# Antibody swaps against a RelE/ParE family toxin

The target is a bacterial type II toxin-antitoxin system RelE/ParE family toxin.

Target sequence: MQFIETELFTEDVKKLLDDDEYHKLQVFMAQHPDCGDVIQETGGLRKMRWGARGKGKRSGVRIIYFHRSQRYEIRLLLIYQKGIKDDLTLQEKAVLRMLNERW

Starting antibody Fv, numbered sequentially along each chain: VH: QVQLVQSGAEVKKPGSSVKVSCKASGYIFTKRSIEWVRQAPGQGLEWMGIILPIFNVKDYNQRFKGRVTITADESTSTAYMELSSLRSEDTAVYYCARTGEENDAPLALWGQGTLVTVSS VL: DIVMTQTPLSLSVTPGQPASISCRSSQSLLESDGKNYLHWYLQKPGQSPQLLIYEASNRASGVPDRFSGSGSGTDFTLKISRVEAEDVGVYYCMQNLEIPSTFGQGTKLEIK

Predicted complex (target, then binder):
């Protein structure tokens, strides 16, 4: 399984997860690449939750990603903490769809 | 109280650029997207583009053919719209807008508008 | 781009009488989630636009119940059951199903 990160994901994952926790996330996603819920109207983007166990007051993170099953590839688009983004609107989903299609 | 406050009116010459600001207050800036709409004098509304500040991702109306650039600065809770290669038909009031507080209704909260006049 | 066509473009109404504005889209605005991505705005003279109706039929907060929206797919209607003097301005329909979002031409409502 190959993981390909956006620049934004690369910067933000360093702020939100330590290296050990990010490694655990990658192992989990490699084993369960379709675990995230499909975000309708995005051309197949998925959203998953990832809890930072033992991190105290953290509410966990959200990962927006795309699984290219025939290419054995996961595109890691976005990672963010709960509470700093409300649910995606249809138009916001359209923007993310175009971002992924223009990869 | 949620507000979008825009920069003041501008007079520009053809071929120059304008950058309009939209300062958001009263909410967490990263939670909601900002959209831009313009209105030429006596004319209808024309959608220009959208930015998701949390992700710094944006998309545009292709009618502007790459003349529009939308950005956001989280540290100041301010979105910007820059229109380059100005023409007289770009004379308009430029608005920023956001989704509603309790729903996903688009363009529910509007800035006061910024008149940009492009004059030879 | 989705073309939005409003009729009439101008409407003159006696106070207390009903008014009706039609909006037609060049393609269906009904999405698989069961929602119509069609919205109505009023721009009063000298003001920024204000949202009236979202998703075809839901009144925005603070909008009087004399305003109602209906329709699905490609054909939508905004109705004002009893027009008041404060209702003057230009009414726009708008779709946000696809980028770019697009507006109808506007319907100017005046009091006779």
């Amino acid at each position: 399984m190959q993981f390909i990160e956006t620049e934004l994901f690369t910067e933000d994952v360093k702020k939100l997860l330590d290296d050990d926790e990010y490694h655990k996330l990658q192992v989990f996603m490699a084993q369960h690449p379709d675990c995230g819920d499909v975000i309708q109207e995005t051309g197949g983007l998925r959203k998953m939750r990832w809890g930072a166990r033992g991190k105290g007051k953290r509410s966990g993170v959200r990962i927006i990603y795309f699984h290219r099953s025939q290419r054995y590839e996961i595109r890691l688009l976005l990672i963010y903490q709960k509470g700093i983004k409300d649910d995606l609107t249809l138009q916001e989903k359209a923007v993310l769809r175009m971002l992924n299609e223009r990869w | 109280q949620v507000q979008l406050v825009q920069s003041g009116a501008e007079v520009k010459k053809p071929g120059s650029s304008v950058k309009v600001s939209c300062k958001a207050s009263g909410y967490i800036f990263t939670k909601r997207s900002i959209e831009w709409v313009r209105q030429a004098p006596g004319q209808g509304l024309e959608w220009m583009g959208i930015i998701l500040p949390i992700f710094n991702v944006k998309d545009y109306n292709q009618r502007f053919k790459g003349r529009v650039t939308i950005t956001a600065d989280e540290s100041t809770s301010t979105a910007y719209m820059e229109l380059s290669s100005l023409r007289s038909e770009d004379t308009a009031v430029y608005y920023c807008a956001r989704t509603g507080e309790e729903n996903d209704a688009p363009l529910a909260l509007w800035g006061q508008g910024t008149l940009v006049t492009v004059s030879s | 781009d989705i073309v939005m066509t409003q009729t009439p473009l101008s409407l003159s109404v006696t106070p207390g009488q009903p008014a009706s504005i039609s909006c037609r889209s060049s393609q269906s605005l009904l999405e698989s989630d069961g929602k119509n991505y069609l919205h109505w705005y009023l721009q009063k003279p000298g003001q920024s636009p204000q949202l009236l109706i979202y998703e075809a039929s839901n009144r925005a907060s603070g909008v009087p119940d004399r305003f109602s929206g209906s329709g699905s797919g490609t054909d939508f209607t905004l109705k004002i059951s009893r027009v008041e003097a404060e209702d003057v301005g230009v009414y726009y329909c708008m779709q946000n199903l696809e980028i770019p979002s697009t507006f109808g031409q506007g319907t100017k409502l005046e009091i006779k």

All structures and binding effects here are model predictions, and experiments might show otherwise.

## VH R32->K

Problem: VH R32, in CDR-H1, forms a salt bridge with target D86. True or false: lysine here loosens predicted binding.

Solution: False; predicted binding tightens, and this design becomes the incumbent. Lysine keeps the bridge, while VH F55 loses contact with target L8. The contacts do not explain the gain.

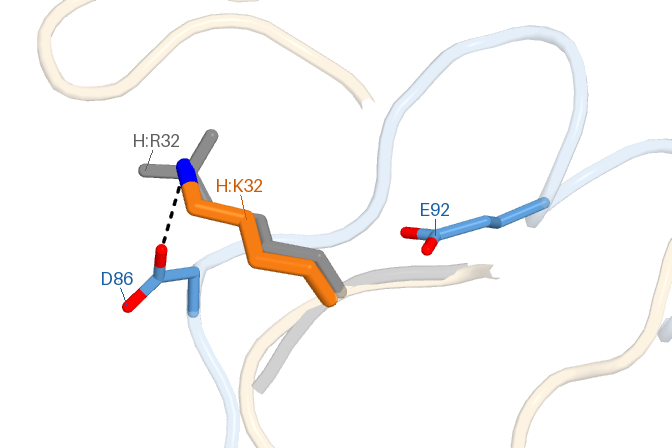
VH R32->K near target D86 and E92, with the old side chain gray, the new one orange and target residues blue. Dashes in these pictures mark polar contacts in a single prediction; the text goes by what most predictions agree on, which may be fewer bonds.

## VL I99->T

Problem: VL I99, in CDR-L3, rests against target Q91. Does threonine impair binding?

Solution: Yes, predicted binding is impaired. Threonine only grazes Q91, and a new hydrogen bond from VH E35 to that residue apparently cannot replace the lost packing.

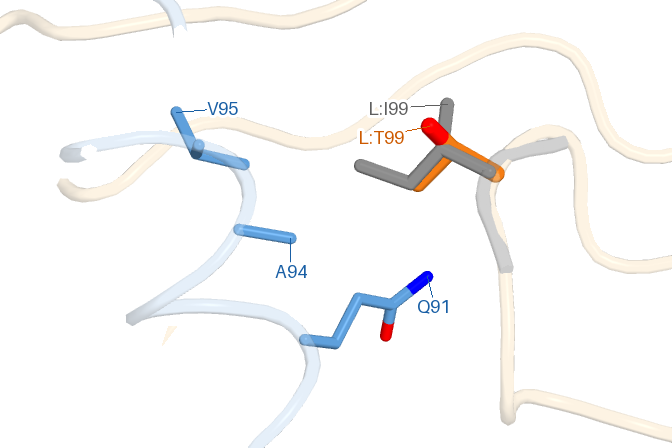
VL I99->T near target Q91, A94 and V95.

## VH T30->E

Problem: VH T30, in CDR-H1, hydrogen-bonds to the backbone of target I84. Would you keep a glutamate swap or drop it?

Solution: Drop it; modelled binding suffers badly. Glutamate lacks the hydroxyl and finds no stable contact. VH K31 gains a hydrogen bond to target G83 but loses its backbone pairing with target I84 and D86, suggesting that threonine helps align the two loops.

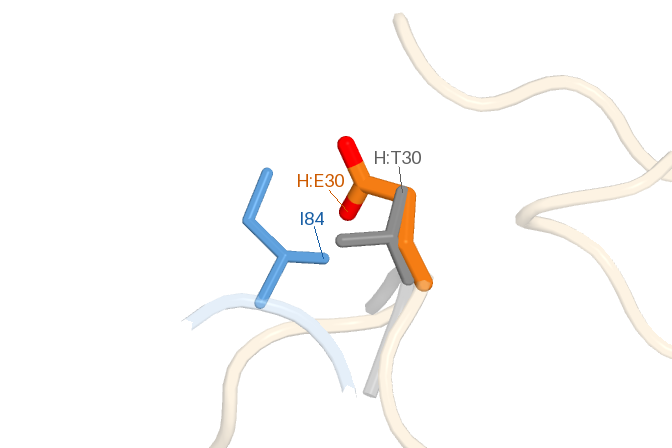
VH T30->E beside target I84.

## VH I54->M

Problem: VH I54, in CDR-H2, nestles against target Y80, I84 and K85. With methionine, which way does binding move, if at all?

Solution: Sharply downward, the model predicts. Methionine retains Y80 and I84 but loses K85. A compact, branched side chain probably fits better than a flexible one.

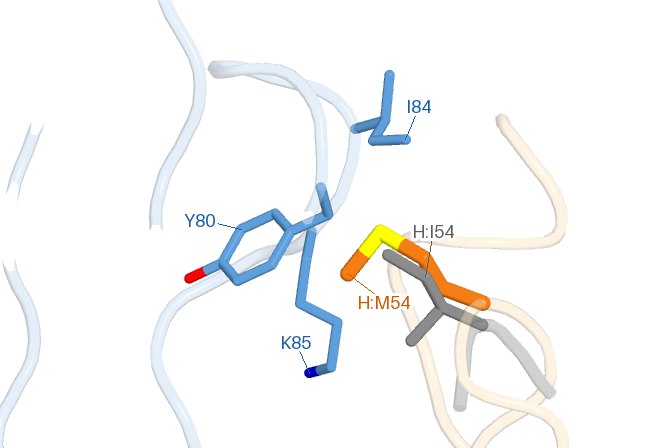
VH I54->M among target Y80, I84 and K85.

## VL E31->Y

Problem: VL E31, in CDR-L1, lies near another negative charge, target E41. Would tyrosine strengthen the grip?

Solution: No, predicted binding stays roughly level, and the incumbent remains. Tyrosine removes the like charge, hydrogen-bonds to E41 and packs against target E41 and L90. These attractive contacts leave the lack of improvement unexplained.

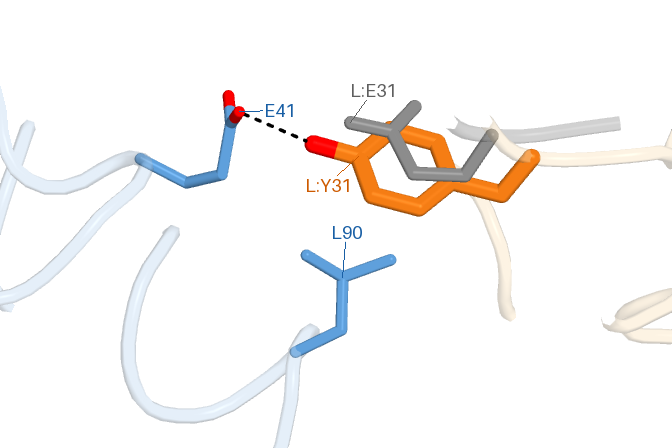
VL E31->Y near target E41 and L90.

## VH L52->A

Problem: VH L52, in CDR-H2, leans on target helix residues E92 and V95. True or false: the alanine design is expected to bind less tightly than the incumbent.

Solution: True, by a wide predicted margin. Alanine scarcely reaches E92, and VH S33 loses its backbone hydrogen bond to that residue. Packing also shifts elsewhere, but a methyl group likely leaves too much empty space against the helix.

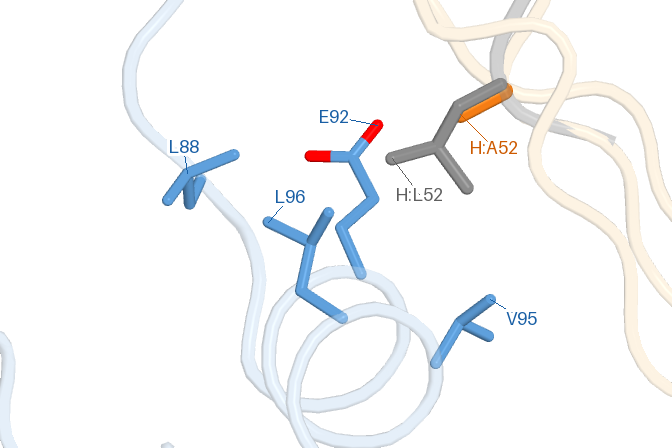
VH L52->A near target L88, E92, V95 and L96.

## VH L52->K

Problem: Does replacing the same leucine, against target E92 and V95, with lysine impair binding?

Solution: Yes, predicted binding is severely impaired. The model finds no reliable arrangement, so new contacts cannot be read. Burying a charge may cost more than the nearby E92 can repay.

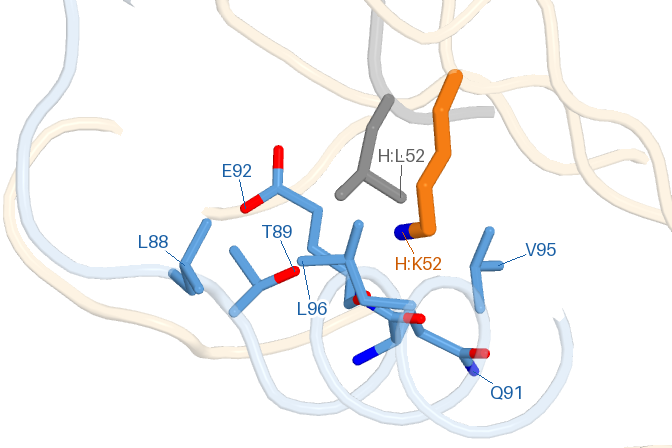
VH L52->K with target L88, T89, Q91, E92, V95 and L96.

## VH K31->I

Problem: VH K31, in CDR-H1, lies along target I84, K85 and D86, hydrogen-bonding to them through its backbone. Is isoleucine a swap to keep or drop?

Solution: Drop it; computed binding falls steeply, and the complex's geometry becomes uncertain. Branching close to the main chain may disturb the backbone pairing.

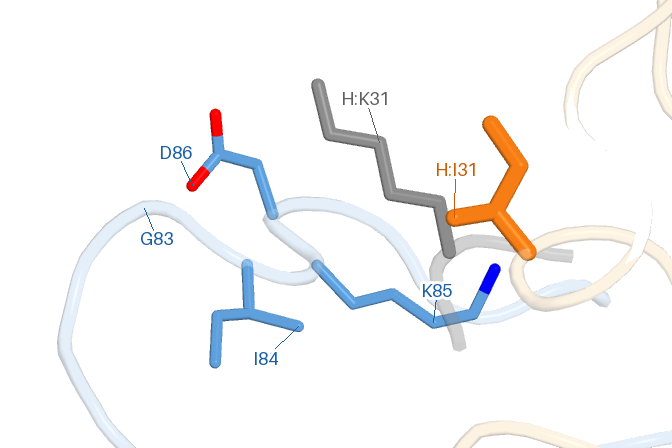
VH K31->I with target G83, I84, K85 and D86.

## VL E31->H

Problem: VL E31 still faces the like charge of target E41. What direction does binding take with histidine?

Solution: Upward: predicted binding improves, and the swap joins VH K32 in the incumbent. Histidine hydrogen-bonds to E41 and packs against target E41 and L90. Relief of repulsion may help, but tyrosine offers that and the same contacts, so histidine's advantage remains unexplained.

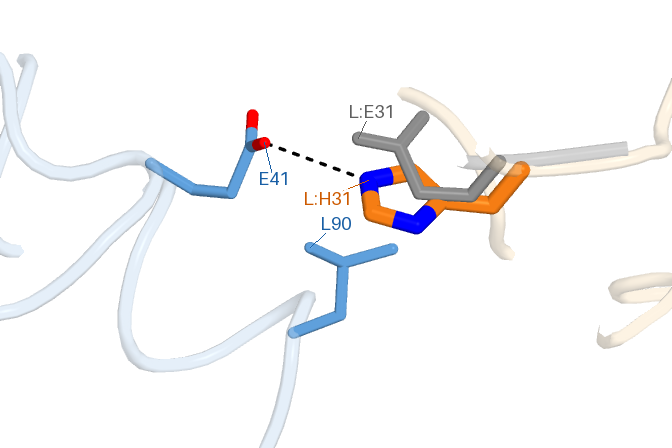
VL E31->H near target E41 and L90.

## VH L52->Y

Problem: VH L52 covers target E92 and V95. Would the larger tyrosine strengthen the grip?

Solution: No, it greatly weakens the predicted grip. Tyrosine keeps both contacts and adds target Q91, while VH I28 and F55 gain packing. However, VH S33 loses its hold on E92, and VH K31 its backbone bond with target D86. The ring probably crowds CDR-H1 out of position.

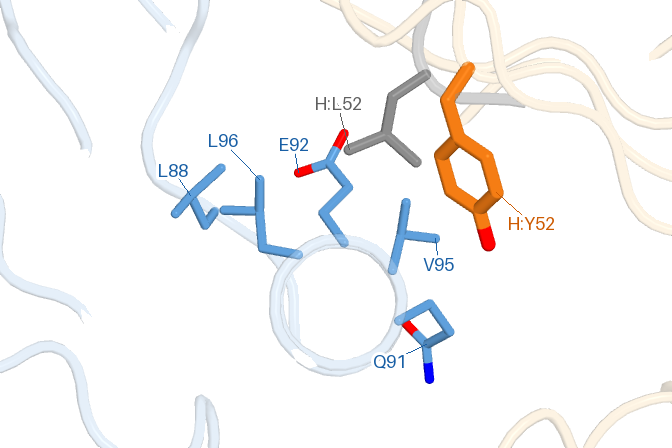
VH L52->Y near target L88, Q91, E92, V95 and L96.

## VH L52->N

Problem: Asparagine is close in size to VH L52, which touches target E92 and V95. True or false: this swap loosens modelled binding.

Solution: True, modelled binding is far weaker, and no trustworthy pose emerges. Together with the other swaps here, this suggests that both leucine's size and its nonpolar character matter.

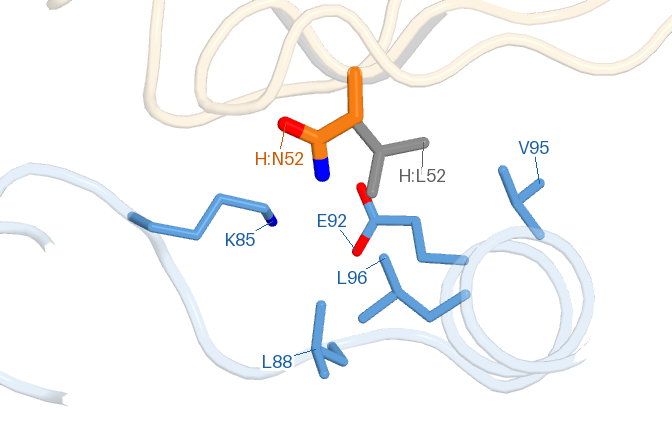
VH L52->N laid onto the earlier design's pose, with target K85, L88, E92, V95 and L96.

## VL H31->G

Problem: VL H31 hydrogen-bonds to target E41 and rests against E41 and L90. Does glycine impair binding?

Solution: Yes, predicted binding declines, so histidine stays. Glycine makes no lasting contact, and VL I99 parts from target Q91. VL S32 picks up a hydrogen bond to E41, apparently too little to replace the ring.

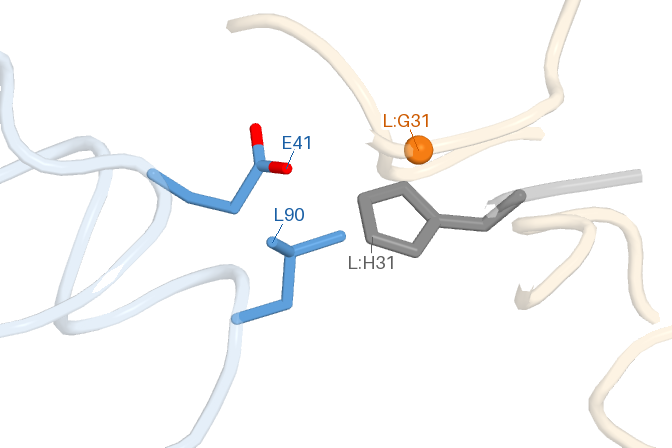
VL H31->G near target E41 and L90.

## VH K58->A

Problem: VH K58, in CDR-H2, just brushes target V95. Would you keep alanine here or drop it?

Solution: Keep it; predicted binding improves, making this the incumbent. Alanine only skims target V95 and M98, but VH D59 now packs against M98, and VL N96 hydrogen-bonds to target Q91. Meanwhile, VH D59 loses its salt bridge to target R102, and VH I50 and VL I99 lose their packing on Q91. The benefit is probably indirect, through a resettled interface.

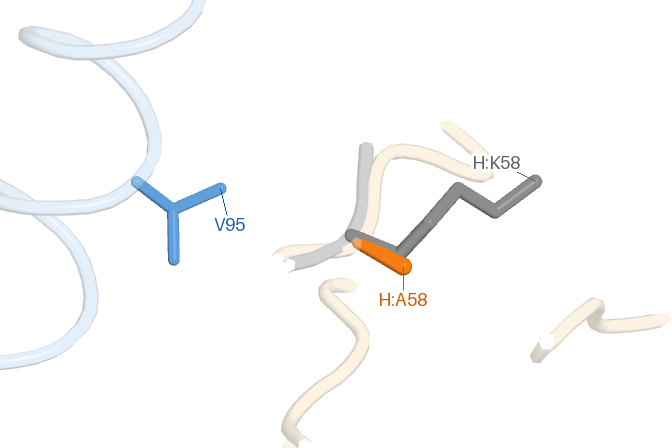
VH K58->A beside target V95.

## VH K32->Y

Problem: VH K32 forms the salt bridge with target D86. Which way, if any, does tyrosine move binding?

Solution: Downward: computed binding deteriorates. Tyrosine gives up the bridge and merely grazes target E92. VH L52 gains target L96, but VH K31 loses its packing and backbone bond with D86. The positive charge likely helps secure this target loop.

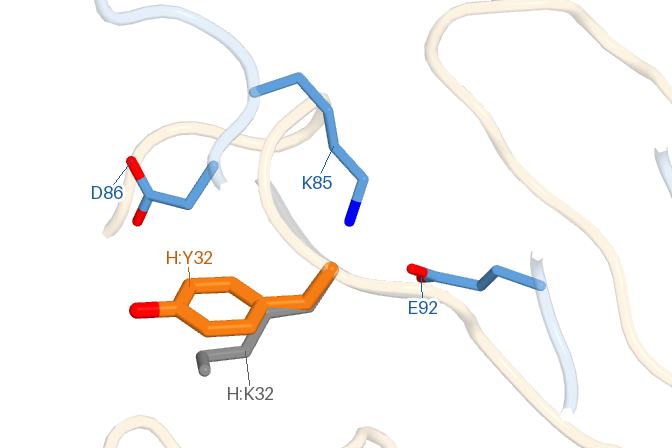
VH K32->Y near target K85, D86 and E92.

## VH K32->H

Problem: Would histidine in place of VH K32, the partner of target D86, strengthen the grip?

Solution: No, the predicted grip weakens. Histidine hardly meets target E92, and VH L52 again gains target L96, while the bridge and the VH K31 backbone bond to D86 disappear. Being mostly neutral, histidine probably cannot stand in for lysine or arginine.

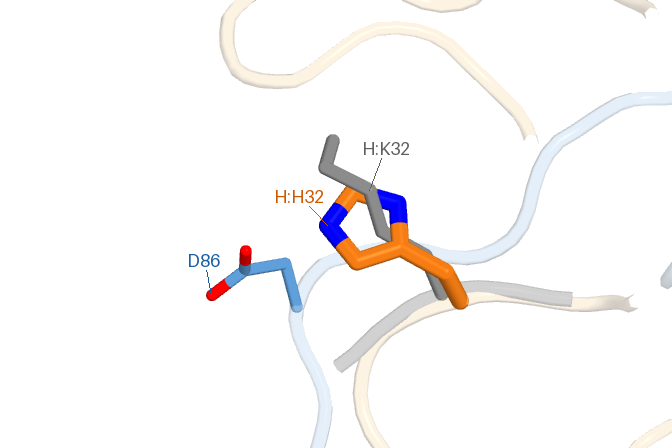
VH K32->H beside target D86.

## VH D59->L

Problem: VH D59, in CDR-H2, sits against target V95 and M98. True or false: leucine is expected to loosen binding.

Solution: False; predicted binding is roughly equal, and the incumbent stays. Leucine keeps both contacts and adds target A94, while VH K31 packs against target K85 and VH I50 against target Q91. The position seems tolerant, with extra packing bringing no clear benefit.

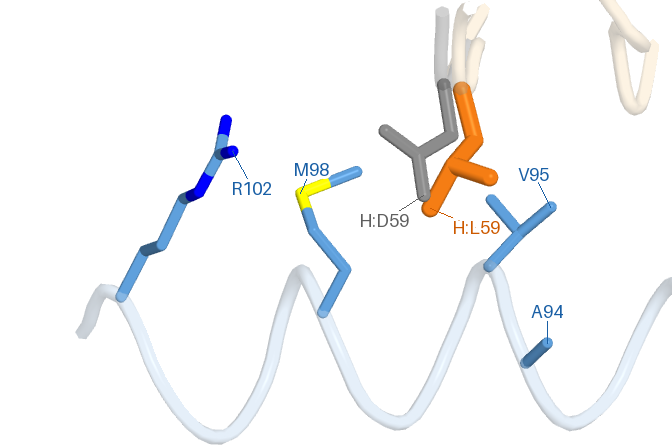
VH D59->L near target A94, V95, M98 and R102.

## VH R32->K + VH K58->A + VL E31->H

The best design combines these swaps and is predicted to bind far better than the start, with a confidently modelled interface.

Final sequence: VH: QVQLVQSGAEVKKPGSSVKVSCKASGYIFTKKSIEWVRQAPGQGLEWMGIILPIFNVADYNQRFKGRVTITADESTSTAYMELSSLRSEDTAVYYCARTGEENDAPLALWGQGTLVTVSS VL: DIVMTQTPLSLSVTPGQPASISCRSSQSLLHSDGKNYLHWYLQKPGQSPQLLIYEASNRASGVPDRFSGSGSGTDFTLKISRVEAEDVGVYYCMQNLEIPSTFGQGTKLEIK

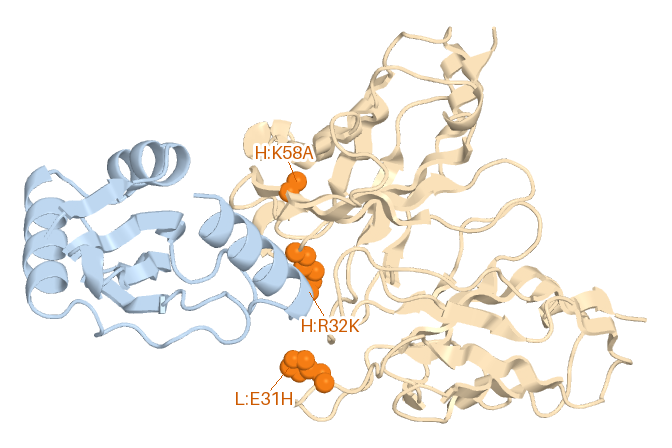
The whole final complex, target pale blue and binder pale orange, with side chains that differ from the start as orange spheres.

What does this target want from a binder? Along its I84 to D86 loop, the predictions favor the hydroxyl of VH T30, the backbone pairing of VH K31 and a positive charge at VH 32, preferably lysine. They also favor well-fitted nonpolar side chains: VH L52 against target E92 and V95, and VH I54 against target Y80, I84 and K85.

Near target E41 and L90, histidine is the best residue tried at VL 31. Alanine is favored over lysine at VH 58, while VH 59 accepts aspartate or leucine. VH S33, F55 and D104 and VL Y37 and N96 also make contacts, though no swap tests them.

The predictions discourage shrinking, enlarging or adding polarity to VH L52, and removing the charge at VH 32. They likewise disfavor glutamate at VH 30, isoleucine at VH 31, methionine at VH 54, glycine at VL 31 and threonine at VL 99.